Side-chain changes in a nanobody designed against an Acetobacteraceae protein

The target is the large polyvalent protein associated domain-containing protein from Acetobacteraceae.

Target sequence: MAQEAEMEAIASLRSDPAWASLIQSDTGDGTIAAKNIRALLKTSFPETKFSVRKLHYGTLKVTWEAGPTRDAVCAVTSRFASGTYDAHTDCHGSCLTPWMRVFGHADHIFLSRG

Starting nanobody, numbered sequentially along the chain: EVQLVESGGGLVQPGGSLRLSCAASGFSIKSVLGIGWVRRAPGKGEELVARIEVAVNITSYADSVKGRFTISADISKNTAYLQMNSLRVEDTAVYYCAKGDPKYGFVLGLIDYWGQGTLVTVSS

This is the structural model for those sequences.
Amino acid sequence: MAQEAEMEAIASLRSDPAWASLIQSDTGDGTIAAKNIRALLKTSFPETKFSVRKLHYGTLKVTWEAGPTRDAVCAVTSRFASGTYDAHTDCHGSCLTPWMRVFGHADHIFLSRG
Amino acid sequence: EVQLVESGGGLVQPGGSLRLSCAASGFSIKSVLGIGWVRRAPGKGEELVARIEVAVNITSYADSVKGRFTISADISKNTAYLQMNSLRVEDTAVYYCAKGDPKYGFVLGLIDYWGQGTLVTVSS
């Protein structure tokens, strides 16, 4: 059942030590997602400085000047974005994934490599 | 079409080494929520052996294999590898490459696609 699969995936994410440094919260305003995105970008690209800003409710902008490609950064950030095309493997009437329910989300995340 | 093509299994003595390969097609290993290995020993259930999330550079291992097995990826070949060292009889199993679900990630029982399996036999 999709509901049992979702509950199992959520429980697995909450207890996985790989994500112990991330903040757990089921919120969509973008604040928690932004904090977690900063943490993952720091781990993934430690030599690159990123700005992760909440533009308004549910909308984030990630900027950096040099270093990783836009695609490489997108691979980190896209799991937090409920409004992306990659999130449309959805259940009926919902776009939120287990990741988003555990670690937060935003509707949109814009990437700008300056 | 998603495909996972495994290779590298075989017969090896205790203390020996093998390297398993999983060549992926139909998706990029850098953009999935995990690729790795699940093993099934005769008469036993499935065990998550190792996984890698390439985008965030995260690896994880079953306690039974930590320090002996290493998972890695070659993005240019779209291939994941499992280096298995200091093999023990207890490592004897069919090893399946597995792709995590795009919604649920790499969770046993929720795997999106499986490879055909490759037999690893550790025996004198």
């Amino acid at each position: 059942m999709a509901q049992e699969a979702e509950m199992e995936a959520i429980a697995s994410l909450r207890s996985d030590p790989a994500w112990a440094s991330l903040i757990q919260s089921d919120t969509g305003d973008g604040t928690i997602a932004a904090k977690n995105i900063r943490a993952l970008l720091k781990t993934s690209f430690p030599e690159t400085k990123f700005s992760v800003r909440k533009l308004h409710y549910g909308t984030l902008k990630v900027t950096w000047e040099a270093g990783p490609t836009r695609d490489a950064v997108c691979a980190v950030t896209s799991r937090f974005a409920s409004g992306t095309y990659d999130a449309h493997t959805d259940c009926h009437g919902s776009c939120l994934t287990p990741w988003m329910r555990v670690f937060g989300h935003a509707d949109h995340i814009f990437l700008s490599r300056g | 079409e998603v495909q996972l093509v495994e290779s590298g299994g075989g017969l090896v003595q205790p203390g020996g080494s093998l390297r398993l390969s999983c060549a992926a097609s139909g998706f990029s290993i850098k953009s999935v929520l995990g690729i790795g290995w699940v093993r099934r020993a005769p008469g036993k259930g499935e065990e998550l052996v190792a996984r890698i999330e390439v985008a965030v550079n995260i690896t994880s291992y079953a306690d039974s294999v930590k320090g002996r097995f290493t998972i890695s990826a070659d993005i240019s070949k779209n291939t994941a590898y499992l280096q298995m060292n200091s093999l023990r009889v207890e490592d004897t199993a069919v090893y399946y490459c597995a792709k995590g679900d795009p919604k649920y990630g790499f969770v046993l029982g929720l795997i999106d696609y499986w490879g055909q399996g490759t037999l690893v036999t550790v025996s004198s």

All structures and effects described here are computed predictions, and none has been measured in an experiment.

The first mutant combines R51M and E53I in the binder's CDR2 and is predicted to weaken binding greatly. In the starting design, R51 forms a salt bridge with target D16, while E53 pairs with target R79 and lies against target W19. Hydrophobic replacements can make neither charge pair, which may be why no reliable complex emerges, although their effects cannot be separated. The starting design remains the parent sequence, the best so far and the basis for the next mutant.

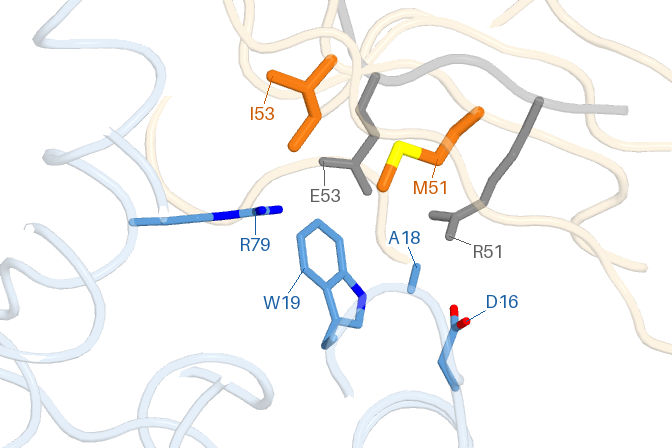
R51M and E53I near target D16, W19 and R79, with old side chains in gray, new ones in orange and target residues in blue. The close-ups each come from a single predicted structure, whose polar contacts are dashed; the text goes by what most predictions agree on, which may be fewer bonds.

L110F, in CDR3, is expected to hurt. The leucine rests on A5 and E8 of a target helix, whereas the mutant cannot be placed with confidence. A rigid aromatic ring may be too bulky for this spot, and leucine stays.

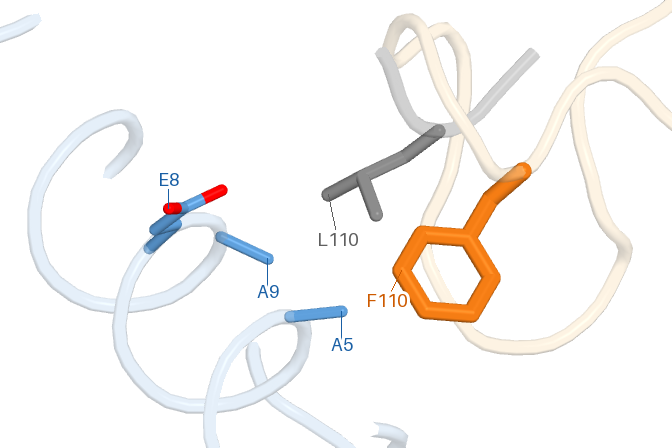
L110F beside target A5, E8 and A9.

V107I, also in CDR3, is predicted to improve binding. Valine contacts only target S12, but isoleucine reaches E8 and A9 as well, so its extra carbon appears to cover more of the helix face. The change enters the parent sequence.

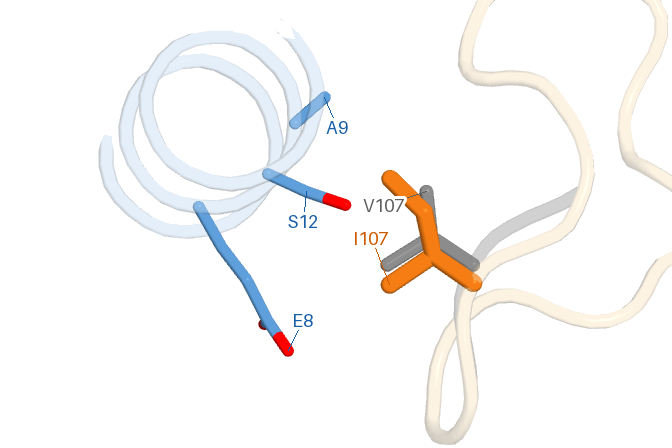
V107I beside target E8, A9 and S12.

Removing a CDR3 hydroxyl group with Y104F is predicted to impair binding severely. Both rings lie against target A5, E6, A9 and P98, so the contacts do not explain the loss. Tyrosine is retained.

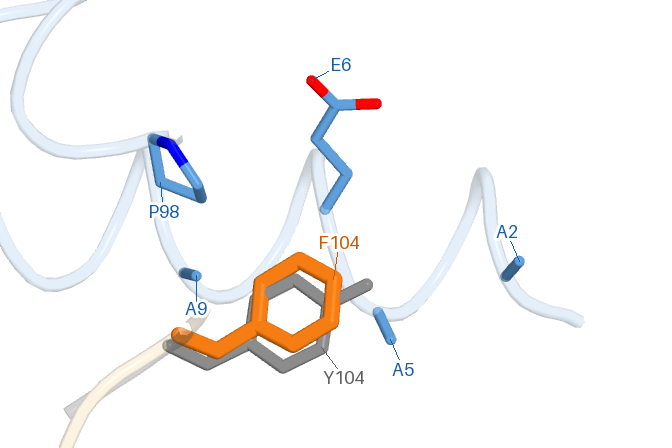
Y104F among target A5, E6, A9 and P98.

With I107G, binding is predicted to diminish sharply. Glycine has no side chain to lay across target E8, A9 and S12, and it may also loosen the loop. The mutant has no dependable binding mode and is set aside.

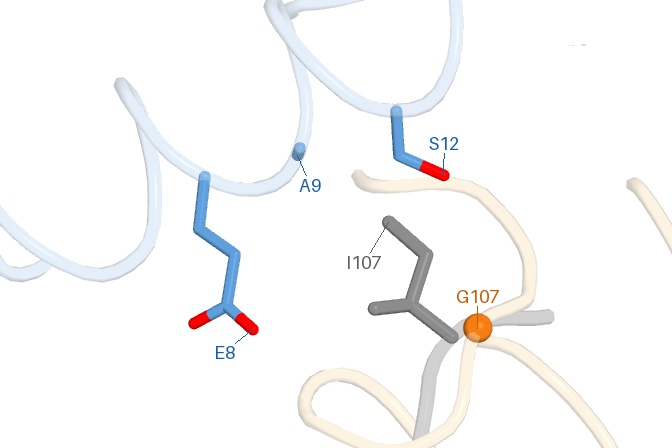
I107G with target E8, A9 and S12.

The CDR2 change E53S is expected to hurt a great deal. Serine is uncharged and probably too short to replace glutamate against target R79 and W19, and the modelled complex becomes uncertain. This position thus matters even with binder R51 intact, and glutamate is kept.

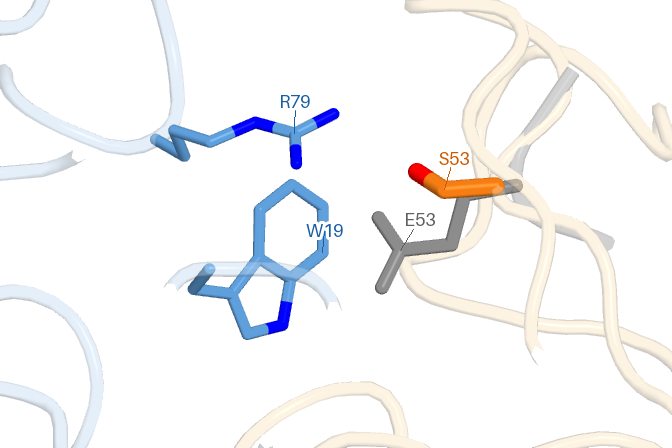
E53S next to target W19 and R79.

K103R, in CDR3, is predicted to boost binding substantially. Where lysine only leans on target P98, arginine contacts T97 and P98, forms a salt bridge with E6 and donates a hydrogen bond to the backbone of L96. Its broad guanidinium group, with several donors, seems well suited to linking the target's helix and loop. Nearby, binder Y104 gains a hydrogen bond to target E6, and binder L110 gains contact with target E8. The parent sequence now carries K103R and V107I.

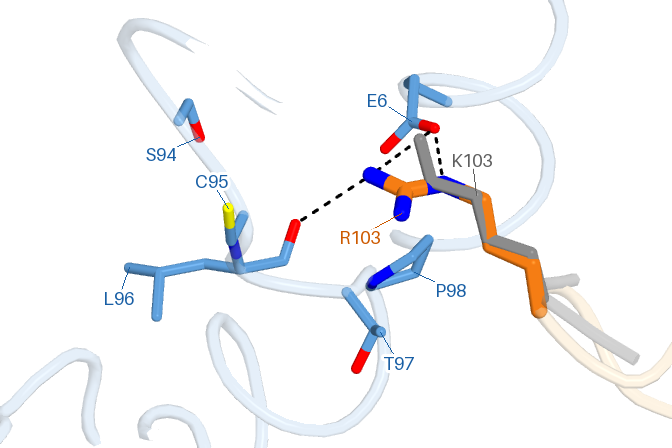
K103R with target E6, L96, T97 and P98.

Together, V56I and I58A in CDR2 are predicted to weaken binding greatly. V56 sits in a hydrophobic patch formed by target W19, L40 and V76, and I58 also touches W19. The mutant yields no convincing arrangement and is dropped. Crowding at position 56, lost packing at position 58 or both could be responsible.

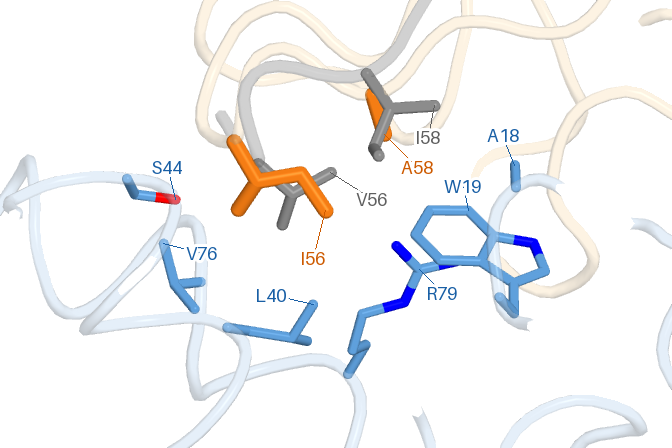
V56I and I58A near target W19, L40 and V76.

A mutant pairing L33V in CDR1 with Y104R in CDR3 is predicted to impair binding heavily. In the parent sequence, L33 lies against target R79, while Y104 contacts target A5, A9 and P98 and hydrogen-bonds to E6. With the leucine shortened and the ring exchanged for a flexible, charged chain, the binder's placement is unreliable. Neither change can be blamed individually, and neither is kept.

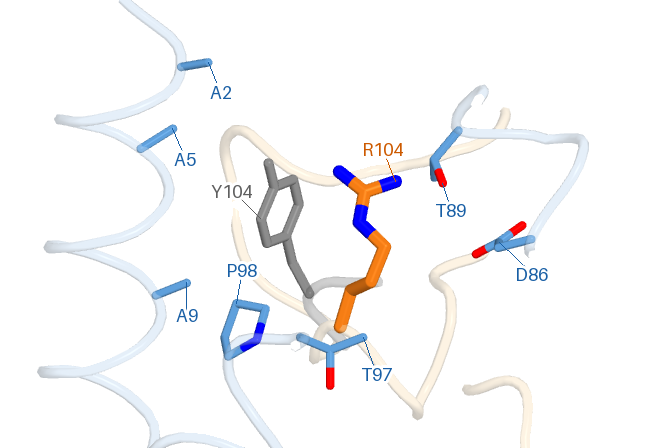
Y104R among target A5, A9, T97 and P98.

S31D in CDR1, combined with V56L in CDR2, is expected to hurt. S31 only grazes target A75, and aspartate finds no lasting partner. L56 keeps target W19 and V76 but loses L40, and its backbone hydrogen-bonds to target S44. Meanwhile, binder A55 loses its own backbone bond to S44 and its contact with target A75, suggesting a shift in the loop. The parent sequence stands.

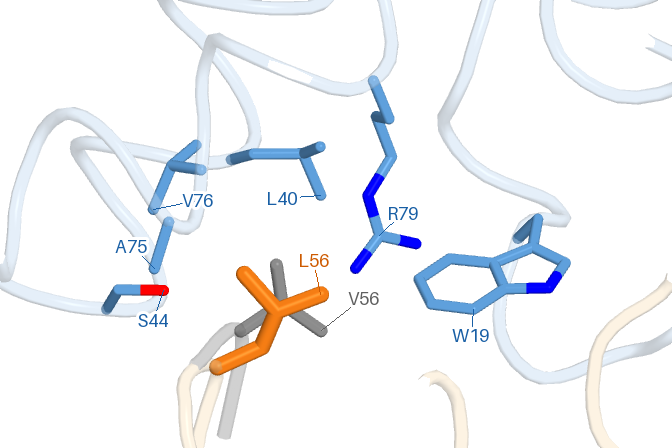
V56L with target W19, L40, S44, A75 and V76.

R103T is predicted to diminish binding by a large margin. Threonine still touches target T97 but gives up the salt bridge to E6, the bond to the L96 backbone and the contact with P98. The bond from binder Y104 to target E6 and the contact of binder L110 with target E8 also disappear. Arginine stays, its reach and charged tip apparently being important.

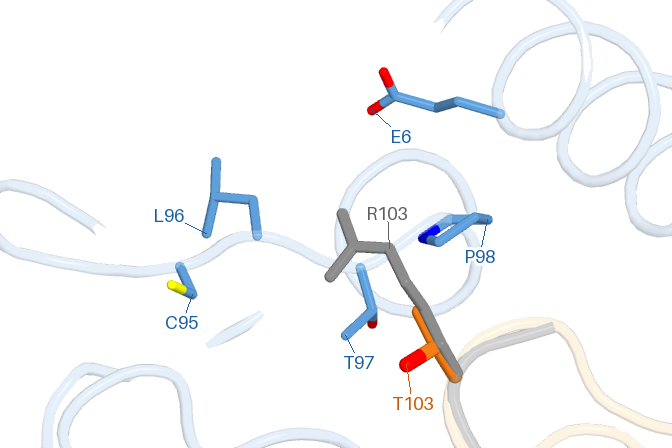
R103T with target E6, L96, T97 and P98.

The reversion I107V is predicted to leave binding about the same. Isoleucine here contacts target A9 and S12, and valine only S12. The extra carbon seems to matter less than before, perhaps because R103 now helps to hold CDR3 in place. The parent sequence keeps isoleucine.

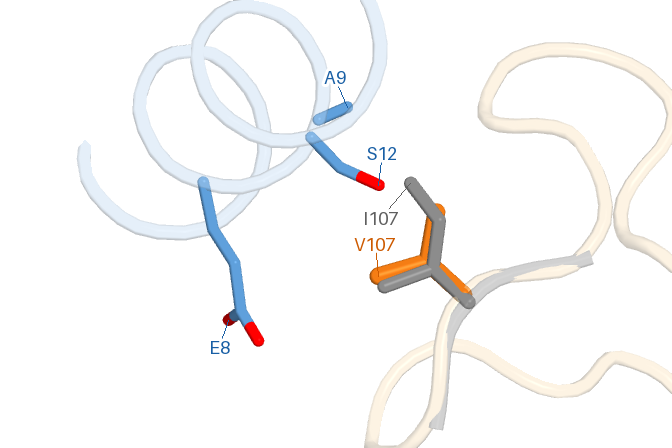
I107V beside target E8, A9 and S12.

Shortening the CDR2 acid with E53D is expected to make little difference. Aspartate preserves both the salt bridge to target R79 and the contact with W19, which suggests that charge matters more than length. Hydrogen bonds from binder A55 to target S44 and from binder Y104 to target E6 vanish without evident cost. This mutant does not replace the parent sequence.

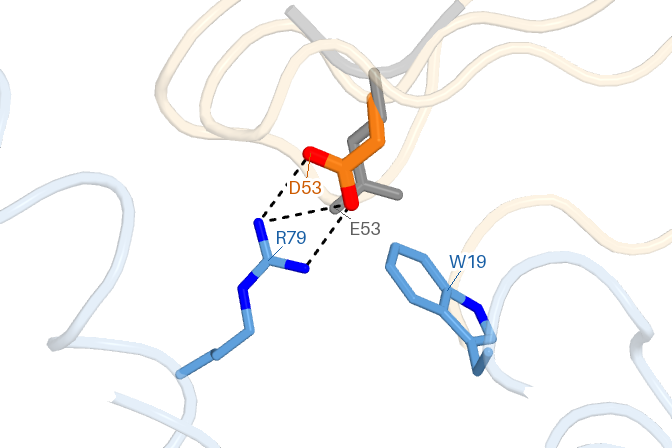
E53D next to target W19 and R79.

On its own, V56L is predicted to weaken binding. Leucine again loses target L40 and takes over the backbone bond to target S44 from binder A55, which also loses target A75. A new contact between binder I58 and target T43 does not compensate. V56L is therefore enough to account for the earlier loss alongside S31D, and the smaller valine, apparently the better fit, remains.

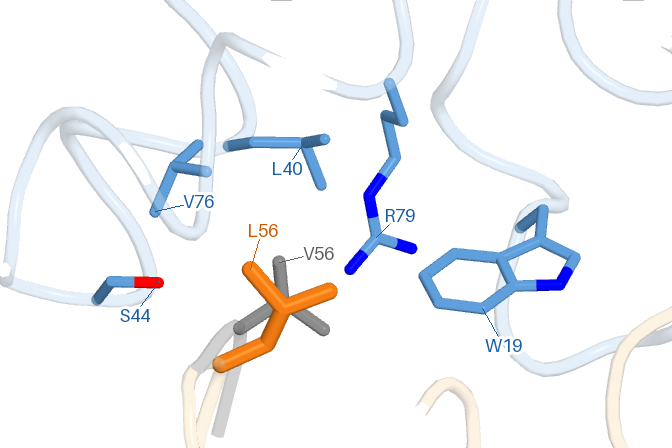
V56L with target W19, L40, S44 and V76.

E53P is predicted to impair binding severely. Proline cannot reproduce the salt bridge to target R79, and its constrained backbone may distort the segment facing target W19. No trustworthy complex is obtained, and the change is discarded.

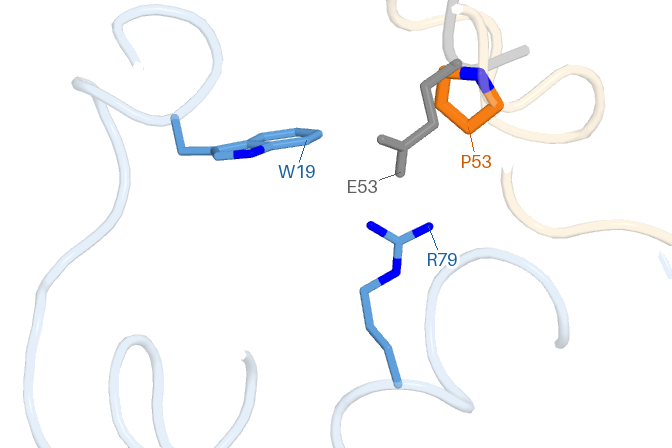
E53P next to target W19 and R79.

Combining K30R in CDR1 with E53D is predicted to strengthen binding. Lysine scarcely reaches target A75, whereas arginine lies along both A72 and A75 of that helix. D53 maintains the contacts with target W19 and R79, and the hydrogen bonds of binder A55 and Y104 are lost as before. Since E53D alone is neutral in the same background, the gain probably comes from K30R, though it could depend on the pairing. Both changes join the parent sequence.

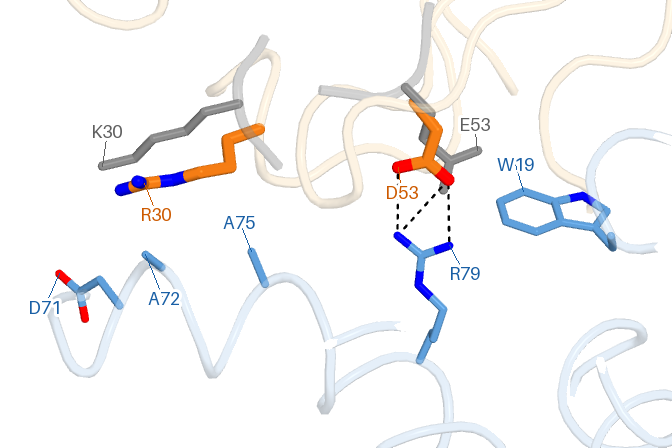
K30R and E53D near target W19, A72, A75 and R79.

In this new background, I107V is expected neither to help nor to hurt appreciably. Valine touches target E8 in place of the A9 and S12 reached by isoleucine, so either branched side chain seems able to rest on the helix. Isoleucine is retained.

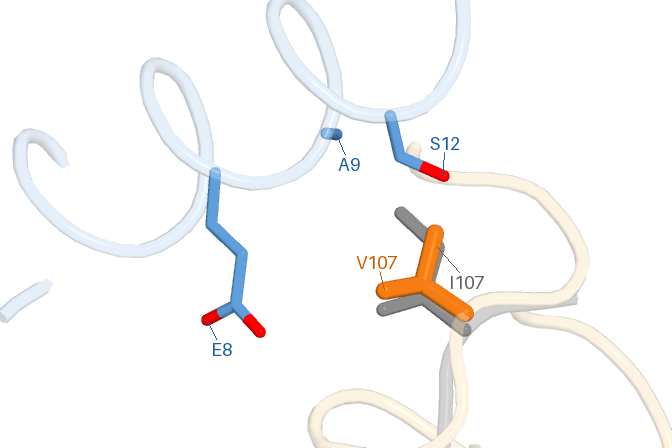
I107V with target E8, A9 and S12.

The best design overall carries K30R, E53D, K103R and V107I. Its interface is modelled with confidence, and it is predicted to bind far better than the starting nanobody.

Final sequence: EVQLVESGGGLVQPGGSLRLSCAASGFSIRSVLGIGWVRRAPGKGEELVARIDVAVNITSYADSVKGRFTISADISKNTAYLQMNSLRVEDTAVYYCAKGDPRYGFILGLIDYWGQGTLVTVSS

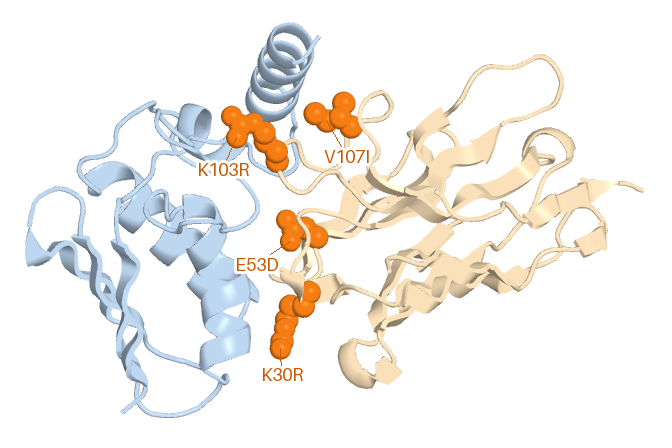
The final complex, with the target in pale blue, the binder in pale orange and the changed side chains as orange spheres.

In CDR3, the predictions favor arginine at position 103, spanning target E6 and the L96 backbone, and tyrosine at 104, against target A5, E6, A9 and P98. Along the same target helix, they favor leucine at 110 and a branched aliphatic residue at 107, where isoleucine and valine are comparable once R103 is present.

In CDR2, they favor an acid of either length at position 53, facing target R79 and W19, and valine at 56, against target W19, L40 and V76. In CDR1, arginine at 30 probably adds useful packing on target A72 and A75. Binder R51, paired with target D16, and the hydrophobic L33 and I58 seem worth preserving, although each is changed only alongside another residue. The predictions argue against removing the charge at 53, placing threonine at 103 or glycine at 107, deleting the hydroxyl at 104, and adding bulk at 56 or 110.